# Fitting a minibinder to a plasmid stabilization protein

How can a small helical protein cover a surface where aromatic rings, acidic side chains and polar backbone lie close together? Burying nonpolar groups is generally favorable, but any polar group taken out of water needs a new partner. This is the challenge posed by a site of helix and strand on a plasmid stabilization protein from Betaproteobacteria.

Target sequence: MNYQFHPDAFDEHHDSVAFYQNRLPGLGADYLAEFDAVMARICRNPDIYPTIATPDIHRARLKRFSFDVIYRVTPTQITVLAVAHHRRRPAYWAGRFGK

Starting binder, 80 residues: MSRARRRARRRARRRIRFLKIRYGDKLPPEIREAAEKFLASSDEGENDELAKELAEMAEESPSDNAAVGLLLQFLMDFLA

All structures and changes in binding described here are computational predictions rather than experimental observations. Each step is compared with the reference, the best design so far, which is initially the starting binder.

## Step 1

Problem: What follows from glutamine in place of Arg14 in the binder's helix 1, with alanine in place of Gly69 in helix 4?

Solution: Predicted affinity decreases sharply. Arg14 forms a salt bridge with target Asp11 and lies against target His14, while Gly69 has no consistent contact. The variant cannot be placed reliably. Losing the charge pair may matter, but the two replacements cannot be separated.

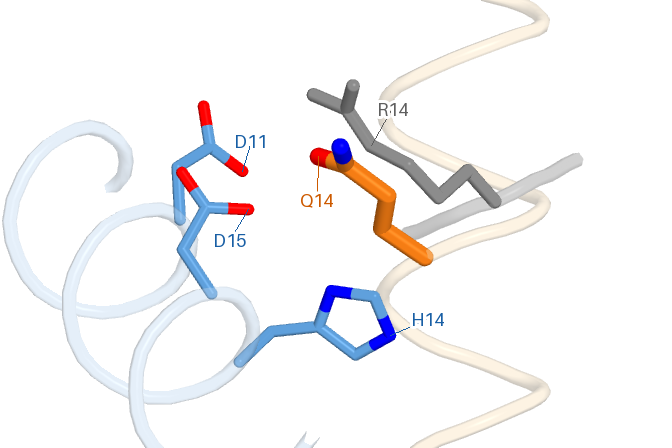
Glutamine (orange) in place of Arg14 (gray), with target Asp11, His14 and Asp15 in blue. Here and below, any dashes link polar atoms that lie close in one sampled model; the description keeps to bonds found in a majority of the models.

## Step 2

Problem: How does the binder fare with histidine in place of Phe18 in helix 1 and methionine in place of Gln73 in helix 4?

Solution: There is a large decrease in predicted affinity. Phe18 nestles among target Phe10, His13, His14 and Val17, and Gln73 touches target Pro7. No dependable complex emerges. A more polar ring may suit that patch poorly, though methionine could share the blame.

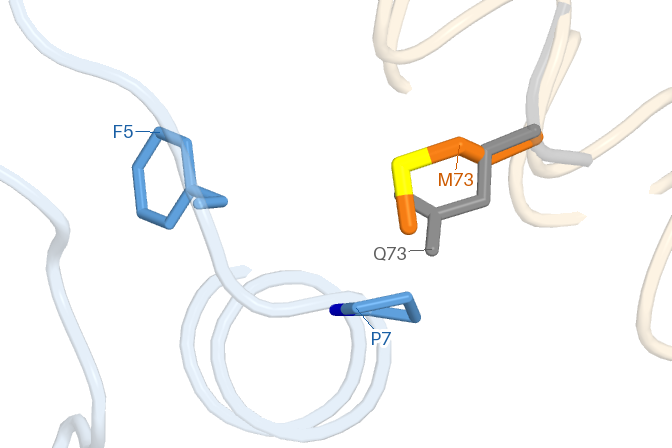
Methionine in place of Gln73, overlaid on the reference pose, with target Phe5 and Pro7.

## Step 3

Problem: What if histidine in place of Phe18 comes with aspartate in place of Leu70 in helix 4?

Solution: Predicted affinity again decreases steeply, and the binding geometry is uncertain. Leu70 rests on target Phe5 and Phe10, where a carboxylate would probably be costly to bury. With Phe18 also changed, that cost is not isolated.

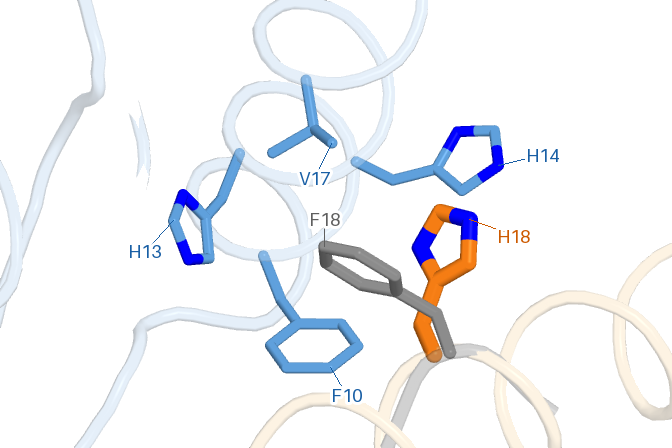
Histidine in place of Phe18, overlaid on the reference pose, with target Phe10, His13, His14 and Val17.

## Step 4

Problem: What is the effect of glutamate in place of Tyr23 in helix 1?

Solution: It greatly decreases predicted affinity. Tyr23 hydrogen-bonds to target Tyr3 and His13 while its ring meets target Phe5 and Phe10. Glutamate's contacts cannot be assigned, but it offers no ring and would bring charge into aromatic surroundings, which plausibly explains the loss.

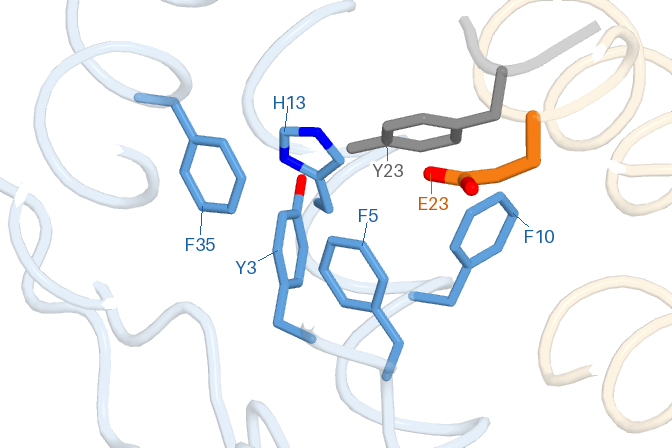
Glutamate in place of Tyr23, with target Tyr3, Phe5, Phe10 and His13.

## Step 5

Problem: What results from glutamate in place of Phe18 plus serine in place of Ala66 in helix 4?

Solution: Predicted affinity decreases by a wide margin, with no trustworthy pose. Ala66 touches target Gln4, and serine adds just a hydroxyl. Exchanging a well-surrounded phenyl ring for an acid is the more drastic change, although this pair alone cannot assign responsibility.

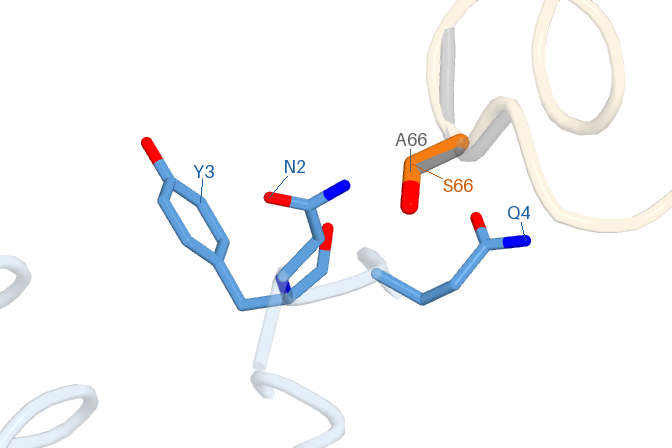
Serine in place of Ala66, overlaid on the reference pose, with target Asn2, Tyr3 and Gln4.

## Step 6

Problem: How does helix 4 respond to proline in place of Ala66?

Solution: A large decrease in predicted affinity follows, and the model settles on no clear arrangement. Proline lacks an amide hydrogen and restricts the backbone, so it may distort the helix where alanine meets target Gln4.

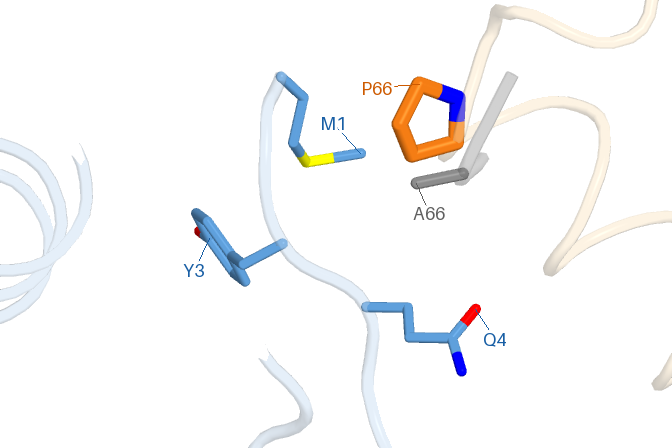
Proline in place of Ala66, with target Met1, Tyr3 and Gln4.

## Step 7

Problem: What does alanine in place of Arg22 do in helix 1?

Solution: Predicted affinity decreases, though less severely than in the preceding steps. Arg22 lies against target Leu32 and pairs with target Asp36. The variant's placement is uncertain, but a methyl group is probably too short to supply comparable contact.

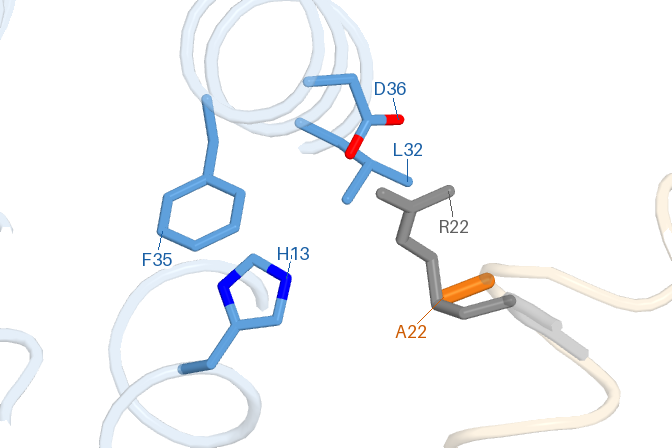
Alanine in place of Arg22, with target His13, Leu32, Phe35 and Asp36.

## Step 8

Problem: What happens with arginine in place of Phe18 and, in helix 4, proline in place of Phe74?

Solution: Predicted affinity decreases strongly, leaving no credible complex. Both original rings touch target Phe10, and Phe74 also covers target Pro7. Lost packing, added charge and a disturbed helix could each contribute.

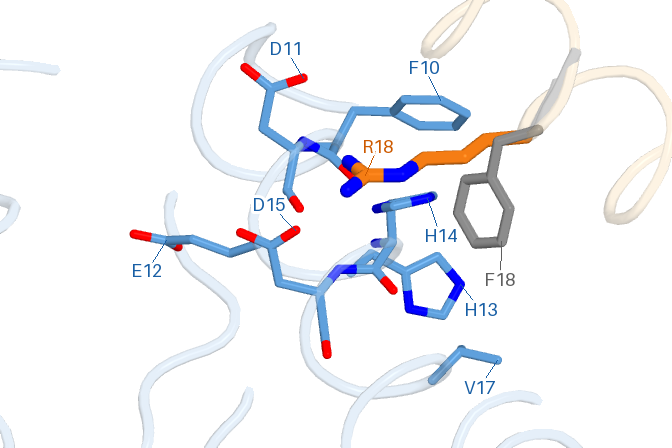
Arginine in place of Phe18, overlaid on the reference pose, with target Phe10, His13, His14 and Val17.

## Step 9

Problem: What about alanine in place of Phe74, on its own?

Solution: The decrease in predicted affinity is large, and the pose is unresolved. Alanine suits helices, so the likelier cause is removal of the ring that covers target Pro7 and Phe10.

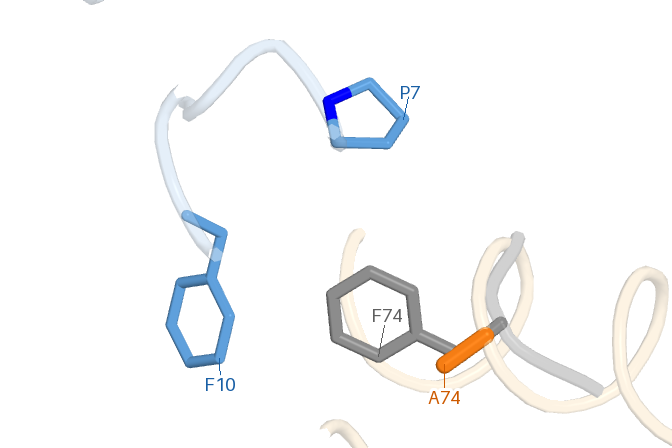
Alanine in place of Phe74, overlaid on the reference pose, with target Pro7 and Phe10.

## Step 10

Problem: How does tyrosine in place of Arg14 compare with the reference?

Solution: Predicted affinity decreases sharply, with no reliable new contacts to inspect. Tyrosine might lie against target His14, but it cannot form a salt bridge with target Asp11. Together with step 1, this suggests that the starting interface depends on arginine's charge here.

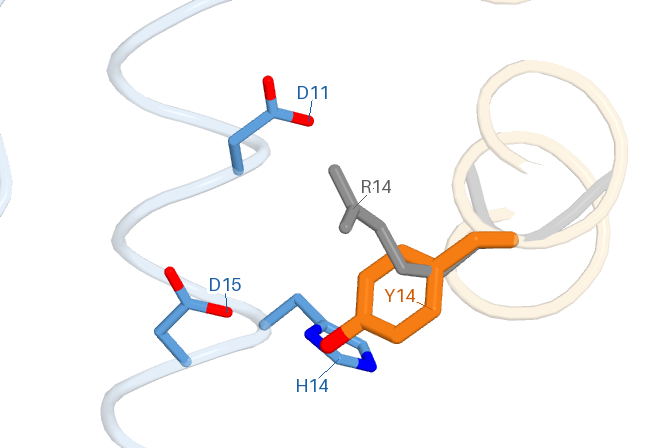
Tyrosine in place of Arg14, overlaid on the reference pose, with target Asp11, His14 and Asp15.

## Step 11

Problem: What comes of arginine in place of Phe18 with lysine in place of Ser63, in a binder loop?

Solution: The pair greatly decreases predicted affinity and gives no convincing pose. Ser63 has no persistent target contact, so suspicion falls on losing the Phe18 ring. Every variant lacking it fares badly, but each carries a second replacement.

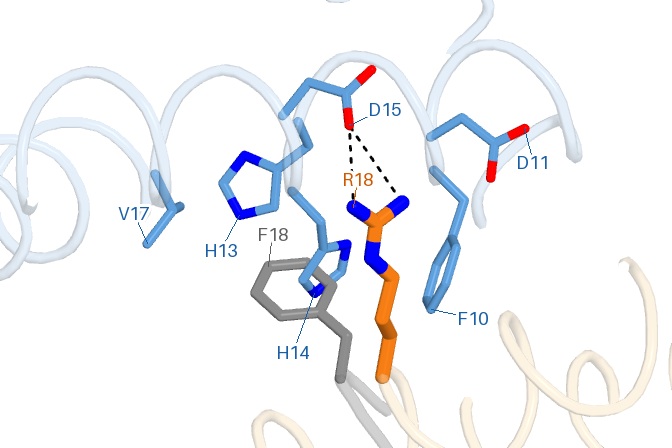
Arginine in place of Phe18, with target Phe10, His13, His14 and Val17.

## Step 12

Problem: Which way does histidine in place of Ala66 move the prediction?

Solution: Predicted affinity decreases steeply. The binder's position is poorly defined, so crowding is only an inference: an imidazole ring may not fit where alanine's methyl group meets target Gln4.

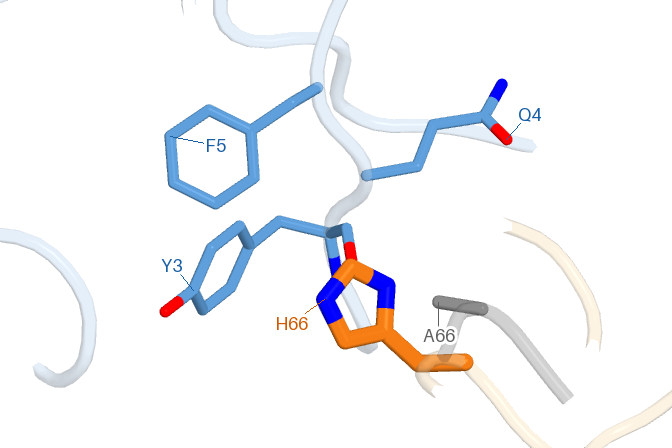
Histidine in place of Ala66, with target Tyr3, Gln4 and Phe5.

## Step 13

Problem: What does serine in place of Ala66 do by itself?

Solution: Predicted affinity increases, and this variant becomes the reference. Ser66 keeps the contact with target Gln4 and adds a hydrogen bond to the backbone of target Tyr3. Serine seems small enough to fit while giving the strand a polar partner. This points to Glu18 as the liability in step 5.

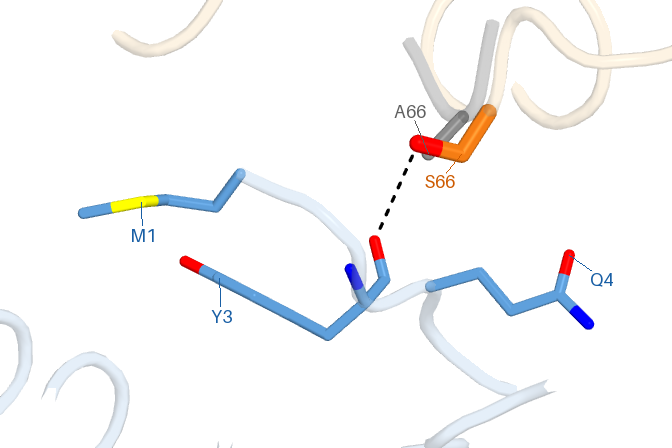
Serine in place of Ala66, with target Met1, Tyr3 and Gln4.

## Step 14

Problem: With Ser66 retained, what follows from leucine in place of Arg22 and serine in place of loop residue Pro62?

Solution: An increase in predicted affinity makes this the new reference. Position 22 gives up target Leu32 and Asp36 for target Phe10, His14 and Val17, suggesting that leucine supplies bulk that alanine lacks. Ser62 makes a backbone hydrogen bond to target Asn2, whereas proline had no lasting contact.

The binder also shifts. Its Arg15 now leans on target Pro7 and Phe10, and its Tyr23 bonds to target His13 but no longer to Tyr3. Binder Arg14 and Phe18 lose their packing against target His14 and His13, respectively. Neither replacement can take sole credit.

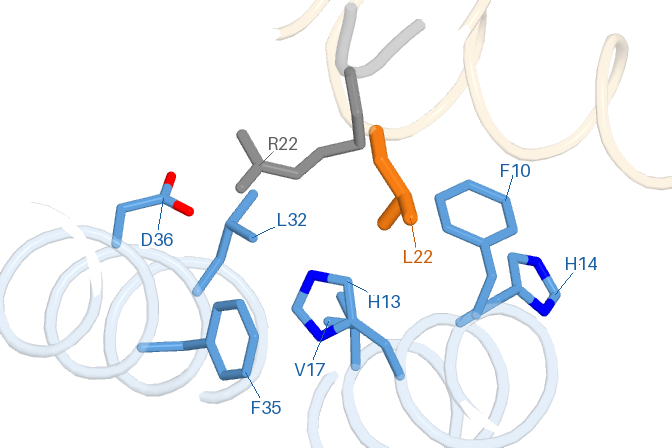
Leucine in place of Arg22, with target Phe10, His14, Val17, Leu32 and Asp36.

## Step 15

Problem: How does this reference respond to serine in place of Gln73?

Solution: Predicted affinity decreases greatly, so Gln73 stays. In the reference it hydrogen-bonds to the backbone of target Phe5, whereas serine, probably too short, holds no regular contact. The pose moves: binder Leu22 trades target His14 and Val17 for Leu32, and binder Tyr23 loses its bond to target His13. Binder Arg14 and Phe18 regain their histidine contacts, evidently without compensating.

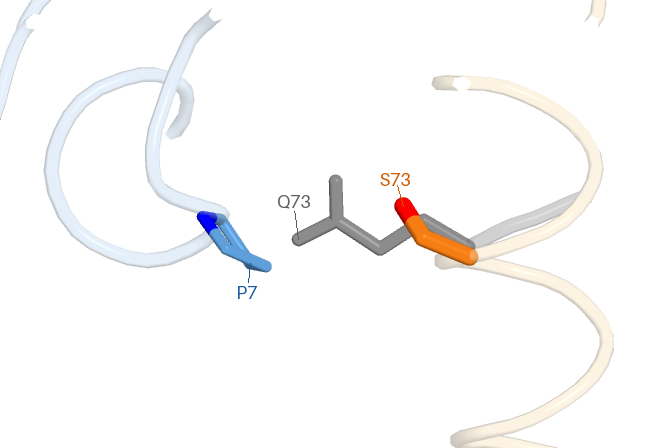
Serine in place of Gln73, with the earlier binder overlaid on the new pose and target Pro7 shown.

## Step 16

Problem: What is the effect of glutamine in place of Leu70?

Solution: Predicted affinity increases greatly, and the replacement is kept. Gln70 preserves leucine's packing against target Gln4 and Phe5 and adds a hydrogen bond to the Phe5 backbone. Binder Ser66 switches its hydrogen bond from target Asn2 to the Tyr3 backbone. Longer than the aspartate of step 3 and uncharged, glutamine appears able both to pack and to satisfy the strand.

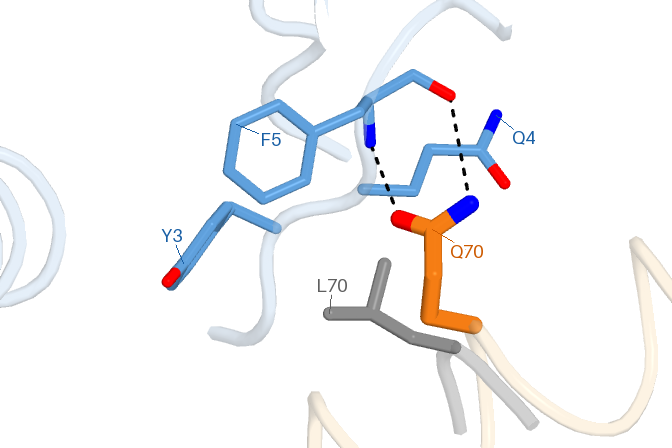
Glutamine in place of Leu70, with target Tyr3, Gln4 and Phe5.

## What this target wants from a binder

The best design carries Leu22, Ser62, Ser66 and Gln70, with a confidently modelled interface and predicted affinity far above that of the start.

Final sequence: MSRARRRARRRARRRIRFLKILYGDKLPPEIREAAEKFLASSDEGENDELAKELAEMAEESSSDNSAVGQLLQFLMDFLA

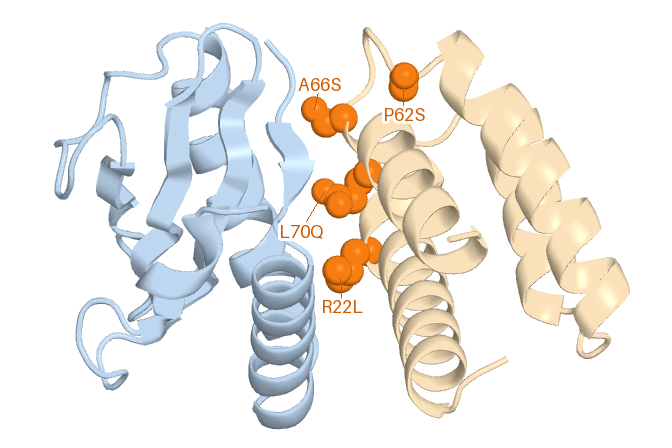
The final complex, with the target pale blue, the binder pale orange and side chains that differ from the start as orange spheres.

The predictions favor a nonpolar cluster around target Phe10, built from binder Phe18, Leu19, Leu22 and Phe74. Beside it, binder Arg15 supplies positive charge for target Asp8 and Asp11. Binder Tyr23 offers a ring for target Leu32 and hydrogen bonds for target His13 and Asp36.

Along the target's strand and adjoining loop, they favor neutral polar partners: a small serine at binder position 66 for the target's Tyr3 backbone, a longer glutamine at 70 for its Phe5 backbone, and backbone bonds from positions 62 and 63 to its Asn2. Binder Arg14 and Gln73 are not among the final contacts, but replacing either was costly in earlier references.

The predictions argue against stripping the binder's rings from positions 23 and 74, and probably 18, shortening position 22 to alanine, or putting proline or histidine at 66.